User: The target is a response regulator from an unclassified Rhodoferax, possibly just one domain of it: MTLKVLIVDDSELIRASLASLLEPIQSIAVHTAATLAQALESVRRGLATLLILDVHLPDGNAIQSIRTLKQLAPGMQIAMFTNDVNEFNRKKSLGAGADWFFDKSTEFEDLLDVVRKQAALSSTIPT
The starting design is a nanobody, numbered sequentially along its chain: QVQLQESGGGLVQAGGSLRLSCAASGNVSNIYLMGWYRQAPGKEREFVAAILQSGLQMYADSVKGRFTISRDNAKNTVYLQMNSLKPEDTAVYYCASDDDEYWGQGTQVTVSS

Structure prediction before any mutation:
């Protein structure tokens, strides 16, 4: 099985940098979106089983869309990846259904470890 | 606002080397990722390399093994060491950061055969 990762961030450098690190991982497919609207469209099209989601996007605060994203793809996991790290955003994101909450400036490599683990799990039969 | 100043471009023969620099100034405390793009005439810009504040390096496949990105956090400056240059590397090289995606004016690299 191929892990389908959708990177949602309005920074072209962040999207390109993450893609360059993730694409060599075996059994992974990488897609990107620059806006919340593009992310919703990609999720509706089944392009994501793992969503890397920035909180602040040009067209809105993505925390408010976590429930909708989970409803569109109930098995999809969500890793928040953001500079706006505070306990309010963490609790709201996780409470709305996000699976992880990472700080871009200090937890970039922790996010990578999650993606590697999920890619390894995706190469087995899901439970 | 972050301001990015590129330098170090020029004309070099194929097989040669060049070192680009990008100094960041202004509100630099929010910068954790800096990198380089390039754009050849009539083509879309393409990612070249990036580096985290932690030192983690990222490269496009087309430059891996030939280019090395590094940074000096005290100076808020990143460097791109370009070795084994090819005519295909001819482009305007732009520095970028994660903060606001503002791009500098670029520095021309021309690799002659």
């Amino acid at each position: 099985m191929t892990l389908k990762v959708l990177i949602v961030d309005d920074s072209e450098l962040i999207r390109a940098s993450l893609a360059s690190l993730l694409e060599p991982i075996q059994s992974i497919a990488v897609h990107t979106a620059a806006t919340l609207a593009q992310a919703l469209e990609s999720v509706r099209r089944g392009l994501a089983t793992l969503l890397i989601l920035d909180v602040h996007l040009p067209d809105g605060n993505a925390i408010q869309s976590i429930r909708t994203l989970k409803q569109l793809a109930p098995g999809m996991q969500i890793a928040m990846f953001t500079n706006d790290v505070n306990e309010f955003n963490r609790k709201k994101s996780l409470g709305a259904g996000a699976d992880w909450f990472f700080d871009k400036s200090t937890e970039f490599e922790d996010l990578l470890d999650v993606v590697r683990k999920q890619a390894a799990l995706s190469s087995t039969i899901p439970t | 606002q972050v301001q990015l100043q590129e330098s170090g471009g020029g004309l070099v023969q194929a097989g040669g080397s060049l070192r680009l620099s990008c100094a960041a100034s202004g509100n630099v405390s929010n910068i954790y990722l800096m990198g380089w793009y390039r754009q050849a005439p009539g083509k879309e810009r393409e990612f070249v390399a990036a580096i985290l504040q932690s030192g983690l390096q990222m490269y496009a496949d087309s430059v891996k093994g030939r280019f090395t990105i590094s940074r000096d956090n005290a100076k808020n400056t990143v460097y791109l060491q370009m070795n084994s240059l090819k005519p295909e590397d001819t482009a305007v090289y732009y520095c970028a950061s994660d903060d606001d995606e503002y791009w500098g004016q670029g520095t021309q690299v021309t690799v002659s055969s």
How does it sit?

Reply: All structures and binding outcomes here are computed predictions, not laboratory measurements. The nanobody lies against a largely helical face of the target. In CDR1, Y32 touches target I14, K104 and S105, and L33 touches target L13 and I14. In CDR2, L52 meets target F108, L56 meets E109, and M58 covers S17 and L21.

The framework also takes part. Y37 hydrogen-bonds to the backbone of target E12 and L13, R45 forms a salt bridge with target E12, and F47 rests on target L13 and A16.

User: Evaluate the effect on affinity of L33→F, which replaces the leucine lying against target L13 and I14.

Reply: Predicted affinity falls sharply. No reliable bound arrangement emerges, so there are no new contacts to read. A rigid ring may be too bulky here.

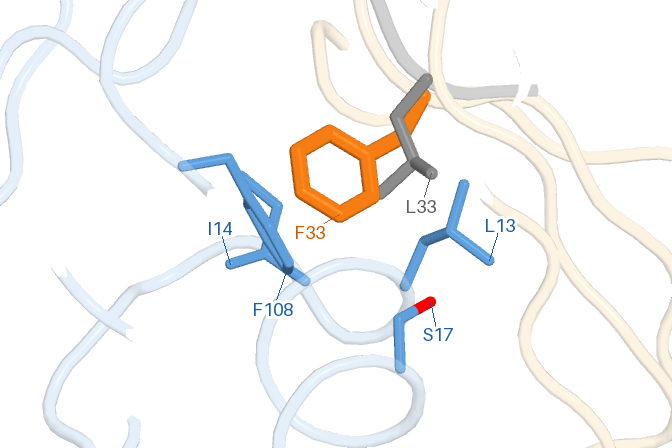
L33→F near target L13, I14, S17 and F108, with the old side chain gray, the new one orange and target residues blue. Throughout, dashed lines are the polar contacts of just the one model drawn; the text follows the consensus of the predictions, so the two can differ.

User: Binder Y32 spans target I14, K104 and S105. Is Y32→Q a help, a hindrance or neither?

Reply: A predicted hindrance. Glutamine hydrogen-bonds to the backbone of target S105 but leaves I14 and K104. Elsewhere, the binder's Y59 gains a backbone hydrogen bond to target S20, while its R45 loses the salt bridge. The new polar bonds apparently cannot make up for those losses.

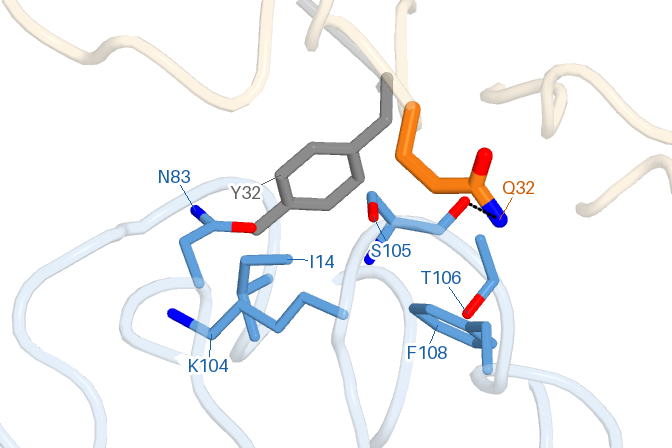
Y32→Q beside target I14, K104 and S105.

User: Y32→S + G35→W + S54→K replaces that tyrosine and residues that graze target L13 and E109, respectively. Claim: this design and the incumbent, the best so far, bind about equally. True or false?

Reply: False; it is predicted to bind far worse, with no dependable docking. Losing the tyrosine ring or forcing tryptophan into a glycine's space could each be costly, but the mutations cannot be judged separately.

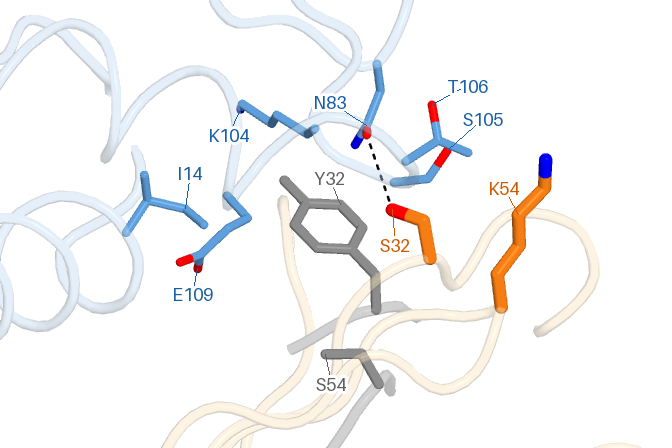
Y32→S and S54→K with target I14, K104, S105, T106 and E109.

User: In CDR3, D98 only brushes target S11, L13 and I14. What is the net effect of D98→E?

Reply: A net gain in predicted binding, making this the incumbent. E98 settles against target I14 and forms a backbone hydrogen bond with S11, while binder Y32 gains a hydrogen bond to target N83. The charge is unchanged, so the extra methylene's reach probably matters.

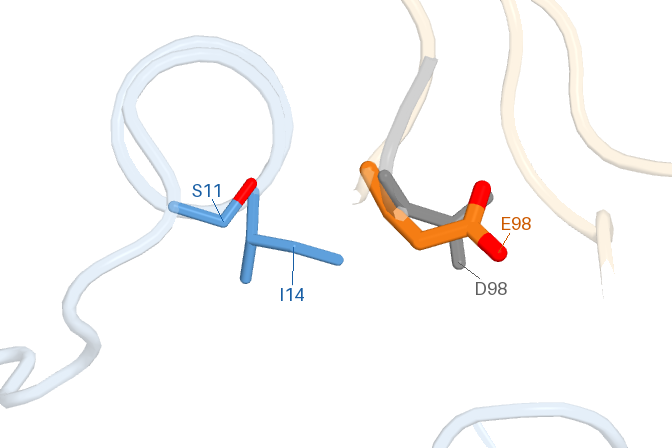
D98→E beside target S11 and I14.

User: Evaluate L52→W + E98→L + D99→E. Binder L52 rests on target F108, E98 engages S11 and I14, and D99 skims S11.

Reply: Modelled affinity drops steeply. W52 keeps target F108 and bonds to the K104 backbone; L98 keeps target I14 but loses the S11 bond. E99 bonds to target S11 and N83 and pairs with K104, yet sits near the like charges of D10 and D54. Binder Y32 also leaves target I14. Charge repulsion or crowding may outweigh the added bonds, though no single mutation can be blamed.

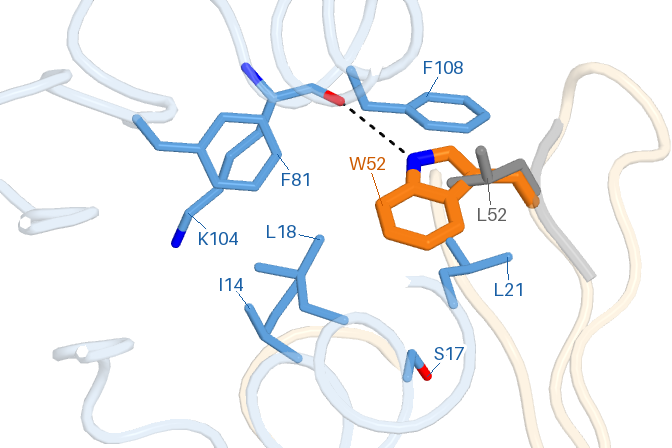
L52→W among target I14, L21, K104 and F108.

User: Binder L56 leans on target E109. What is your verdict on L56→F?

Reply: A help, by prediction, and it becomes the incumbent. F56 retains target E109 and reaches L21, while binder F47 gains target S17 and binder M58 gains target F108. The larger ring plausibly fills out the hydrophobic cluster around target L21 and F108.

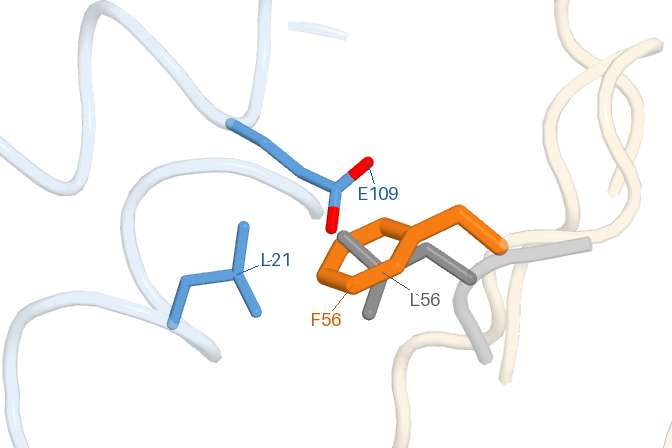
L56→F beside target L21 and E109.

User: Take M34→L + M58→N + E98→W. Binder M34 grazes target L13, M58 covers S17, L21 and F108, and E98 holds S11 and I14. Claim: binding stays about equal. True or false?

Reply: False; predicted binding is much weaker, and no convincing complex forms. A short polar side chain at 58 would suit the hydrophobic patch poorly, and tryptophan may crowd position 98, but neither is tested alone.

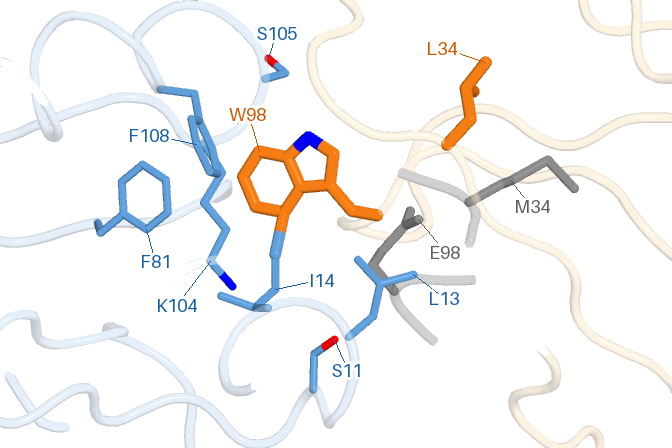
E98→W and M34→L with target S11, L13 and I14.

User: Binder Y32 now touches target I14, K104 and S105 and hydrogen-bonds to N83. What is the net effect of Y32→L?

Reply: A net loss in computed binding. Leucine keeps target K104 and S105 but gives up I14 and N83. It seems too short to span the site, and it has no hydroxyl to offer.

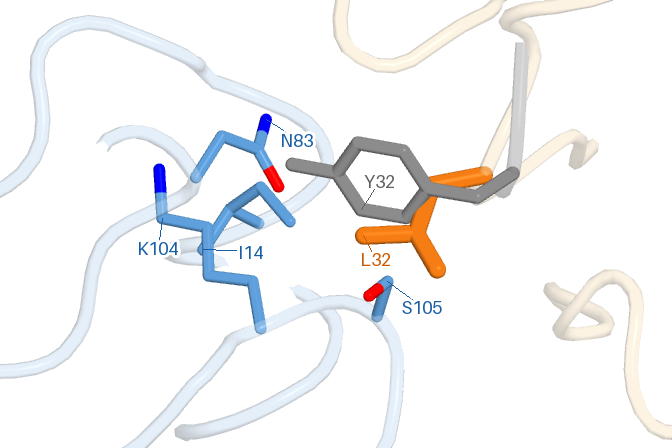
Y32→L with target I14, N83, K104 and S105.

User: Evaluate M34→V + S54→N + S97→T. Binder M34 and S97 lightly touch target L13, and S54 has no lasting contact.

Reply: Predicted affinity increases, and all three mutations join the incumbent. V34 and T97 still only graze target L13, and N54 brushes target T106. Binder F56 gains target F108, while Y32 loses its hydrogen bond to target N83. The contacts explain little. Beta-branched valine and threonine might steady the binder's strands, but the credit belongs to the set.

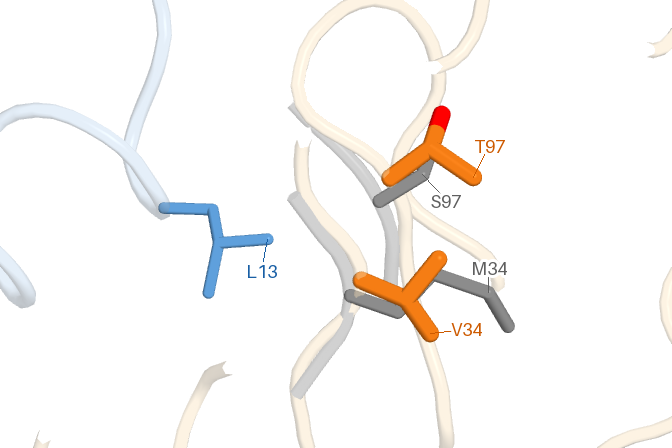
M34→V and S97→T near target L13.

User: Binder Y32 still lies against target I14, N83, K104 and S105. Does Y32→W help, hinder or do neither?

Reply: It hinders predicted binding. Tryptophan keeps target I14, K104 and S105 and trades N83 for F108, while binder F56 loses its own hold on that phenylalanine. The bigger ring may disturb a neighbor's packing.

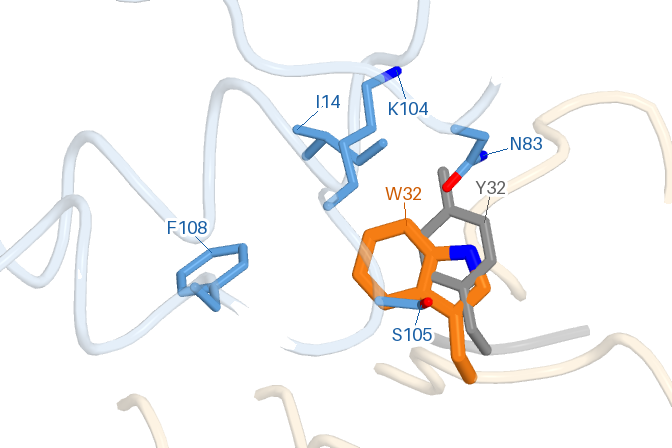
Y32→W among target I14, N83, K104, S105 and F108.

User: Claim: Y32→Q, replacing the same tyrosine in the present incumbent, leaves binding about equal. True or false?

Reply: False; the design is expected to bind far worse. Of the tyrosine's partners, glutamine retains only target S105. As before, a flexible polar chain seems a poor substitute for a broad ring.

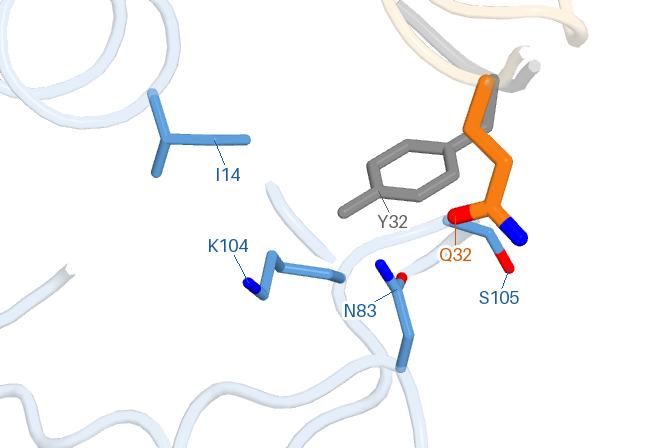
Y32→Q with target I14, N83, K104 and S105.

User: What is the net effect of L33→Y, at the leucine touching target L13 and I14?

Reply: A large net loss in predicted binding. Y33 keeps both partners and adds target F108, but binder Y32 comes off target I14 and binder F56 off target L21. Together with L33→F, this suggests that an aromatic ring here props the surfaces apart.

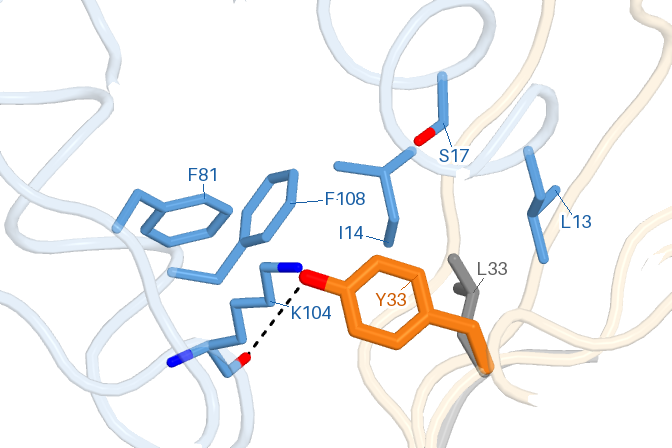
L33→Y among target L13, I14, S17 and F108.

User: Evaluate Y32→L + L33→T + L52→I. Binder Y32 spans target I14, N83, K104 and S105, L33 meets L13 and I14, and L52 meets F108.

Reply: Computed affinity decreases greatly. L32 touches only target N83, whereas T33 and I52 keep their predecessors' partners. Y32→L hurts the prediction on its own in an earlier design and probably contributes here; the share of the others is unknown.

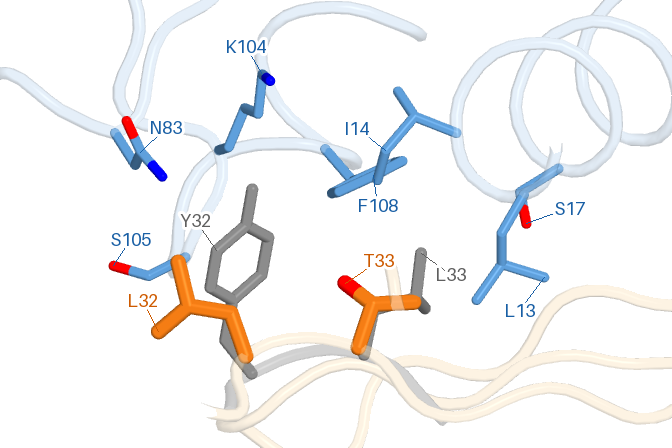
Y32→L and L33→T with target L13, I14, N83, K104 and S105.

User: What is your verdict on Y32→H, which puts a smaller ring where tyrosine reaches target I14, N83, K104 and S105?

Reply: A hindrance in the prediction. Histidine holds only target S105. Aromaticity alone appears insufficient, since this smaller, more polar ring does not bridge across to target I14.

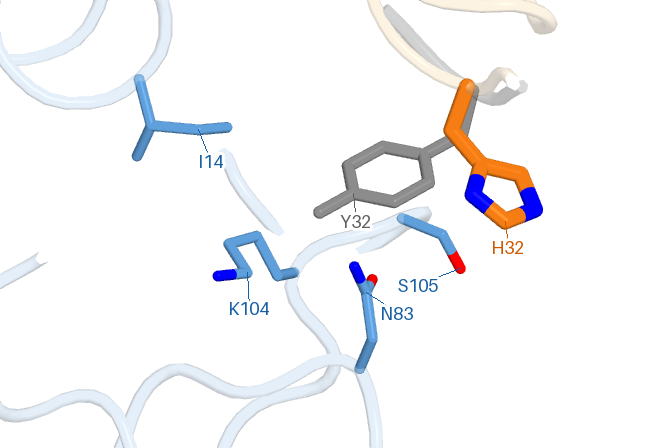
Y32→H beside target I14, N83, K104 and S105.

User: Binder L52 sits against target F108. Claim: the L52→V design and the incumbent bind about equally. True or false?

Reply: True, about equally by prediction, so the incumbent keeps L52. Valine still reaches target F108, and binder N54 gains a hydrogen bond to the backbone of target T106. A smaller branched hydrocarbon seems adequate here.

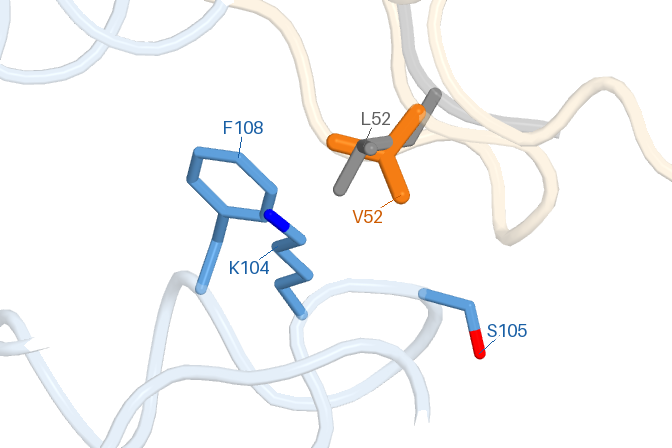
L52→V near target K104, S105 and F108.

User: What is the net effect of Y32→L alone in the present incumbent, where the tyrosine touches target I14, N83, K104 and S105?

Reply: A net loss in modelled binding. Leucine again keeps only target K104 and S105. The incumbent already lacks the hydrogen bond to target N83, so tyrosine's advantage probably lies largely in its shape and reach.

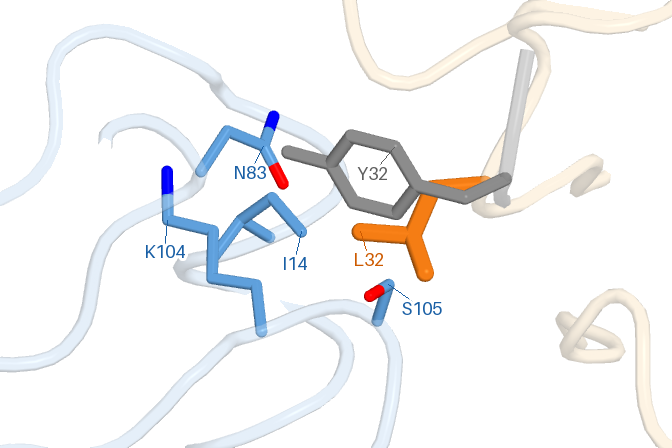
Y32→L beside target I14, N83, K104 and S105.

User: Evaluate L52→G, which removes the side chain resting on target F108.

Reply: Predicted affinity falls a long way. G52 makes no persistent contact with the target. Since valine is tolerated, the position seems to need some hydrophobic bulk against target F108; glycine may also loosen CDR2.

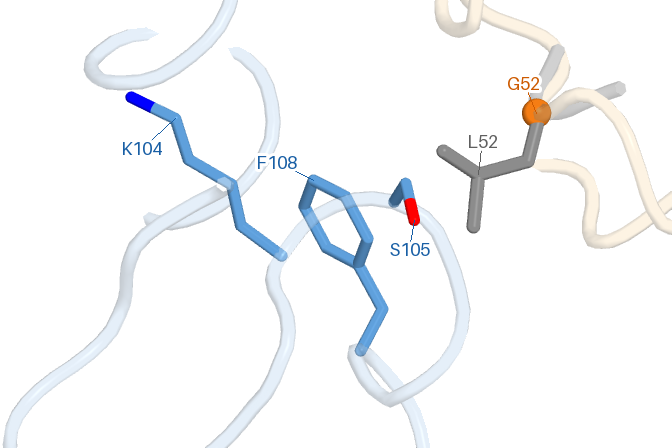
L52→G near target K104, S105 and F108.

User: Binder F56 covers target L21, F108 and E109. Is F56→R a help, a hindrance or neither?

Reply: A predicted hindrance. Arginine forms a salt bridge with target E109 and touches L21 and L112, but it leaves F108 and approaches the positive R116. Binder N54 and Y32 gain hydrogen bonds to target E109 and N83, respectively. However, binder F47 loses target S17 and S20, and binder M58 loses target F108. The polar gains seem not to repay the lost packing and nearby like charge.

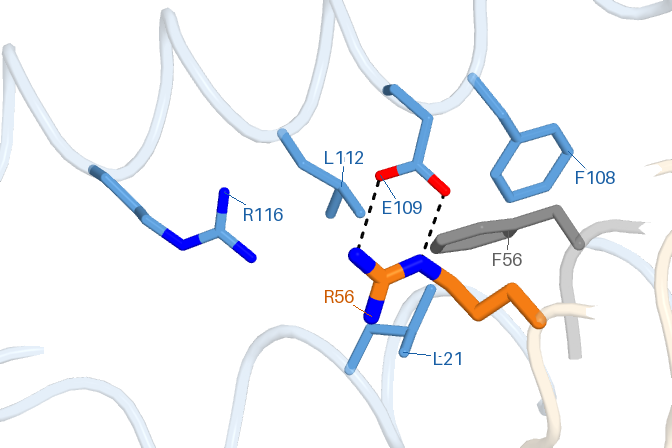
F56→R among target L21, F108, E109, L112 and R116.

User: Binder T97 makes only glancing contact with target L13. Claim: T97→Q leaves binding about equal. True or false?

Reply: False; it is predicted to bind worse. Q97 grazes target L13 just as threonine does, so the contacts do not account for the drop. A compact side chain may support the base of CDR3 better.

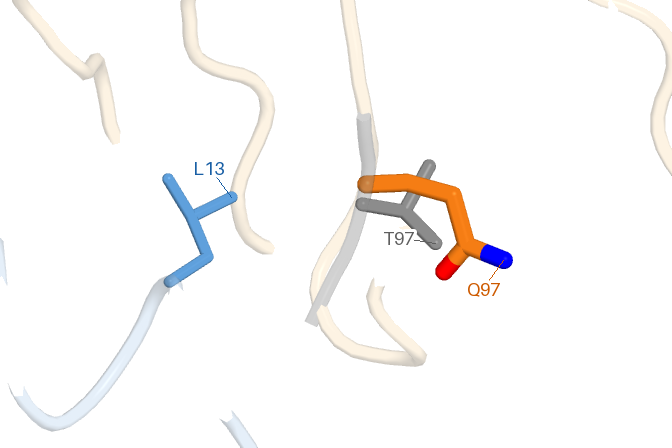
T97→Q near target L13.

User: Which design is best overall?

Reply: The one carrying M34→V + S54→N + L56→F + S97→T + D98→E. Its predicted binding is far better than the starting design's, and its interface is modelled with confidence.
Its sequence is: QVQLQESGGGLVQAGGSLRLSCAASGNVSNIYLVGWYRQAPGKEREFVAAILQNGFQMYADSVKGRFTISRDNAKNTVYLQMNSLKPEDTAVYYCATEDDEYWGQGTQVTVSS

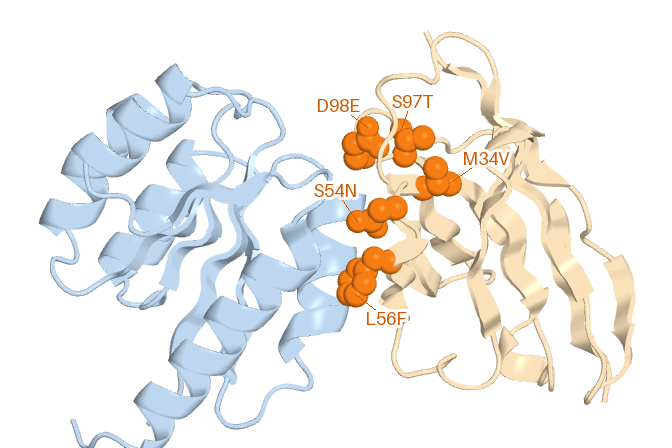
The final complex, with the target pale blue, the binder pale orange and side chains that differ from the start as orange spheres.

User: What does this target want from a binder?

Reply: The predictions favor close, well-sized packing on the hydrophobic surface formed by target L13, I14, L21 and F108. At binder position 32 they favor tyrosine, which bridges target I14 and the N83, K104 and S105 loop residues better than any replacement tried. They favor leucine at 33, leucine or valine at 52, and phenylalanine at 56, beside M58. At 98, glutamate reaches target S11 and I14 better than aspartate. V34, N54 and T97 are favored as a group.

The binder's framework residues Y37, R45 and F47 hold the target helix from E12 to S20, although no design tests replacing them.

The predictions argue against aromatic rings at 33, glycine at 52, arginine at 56 and glutamine at 97. They also warn against trading packing for extra hydrogen bonds or salt bridges, especially where the new charge lands near a like charge on the target.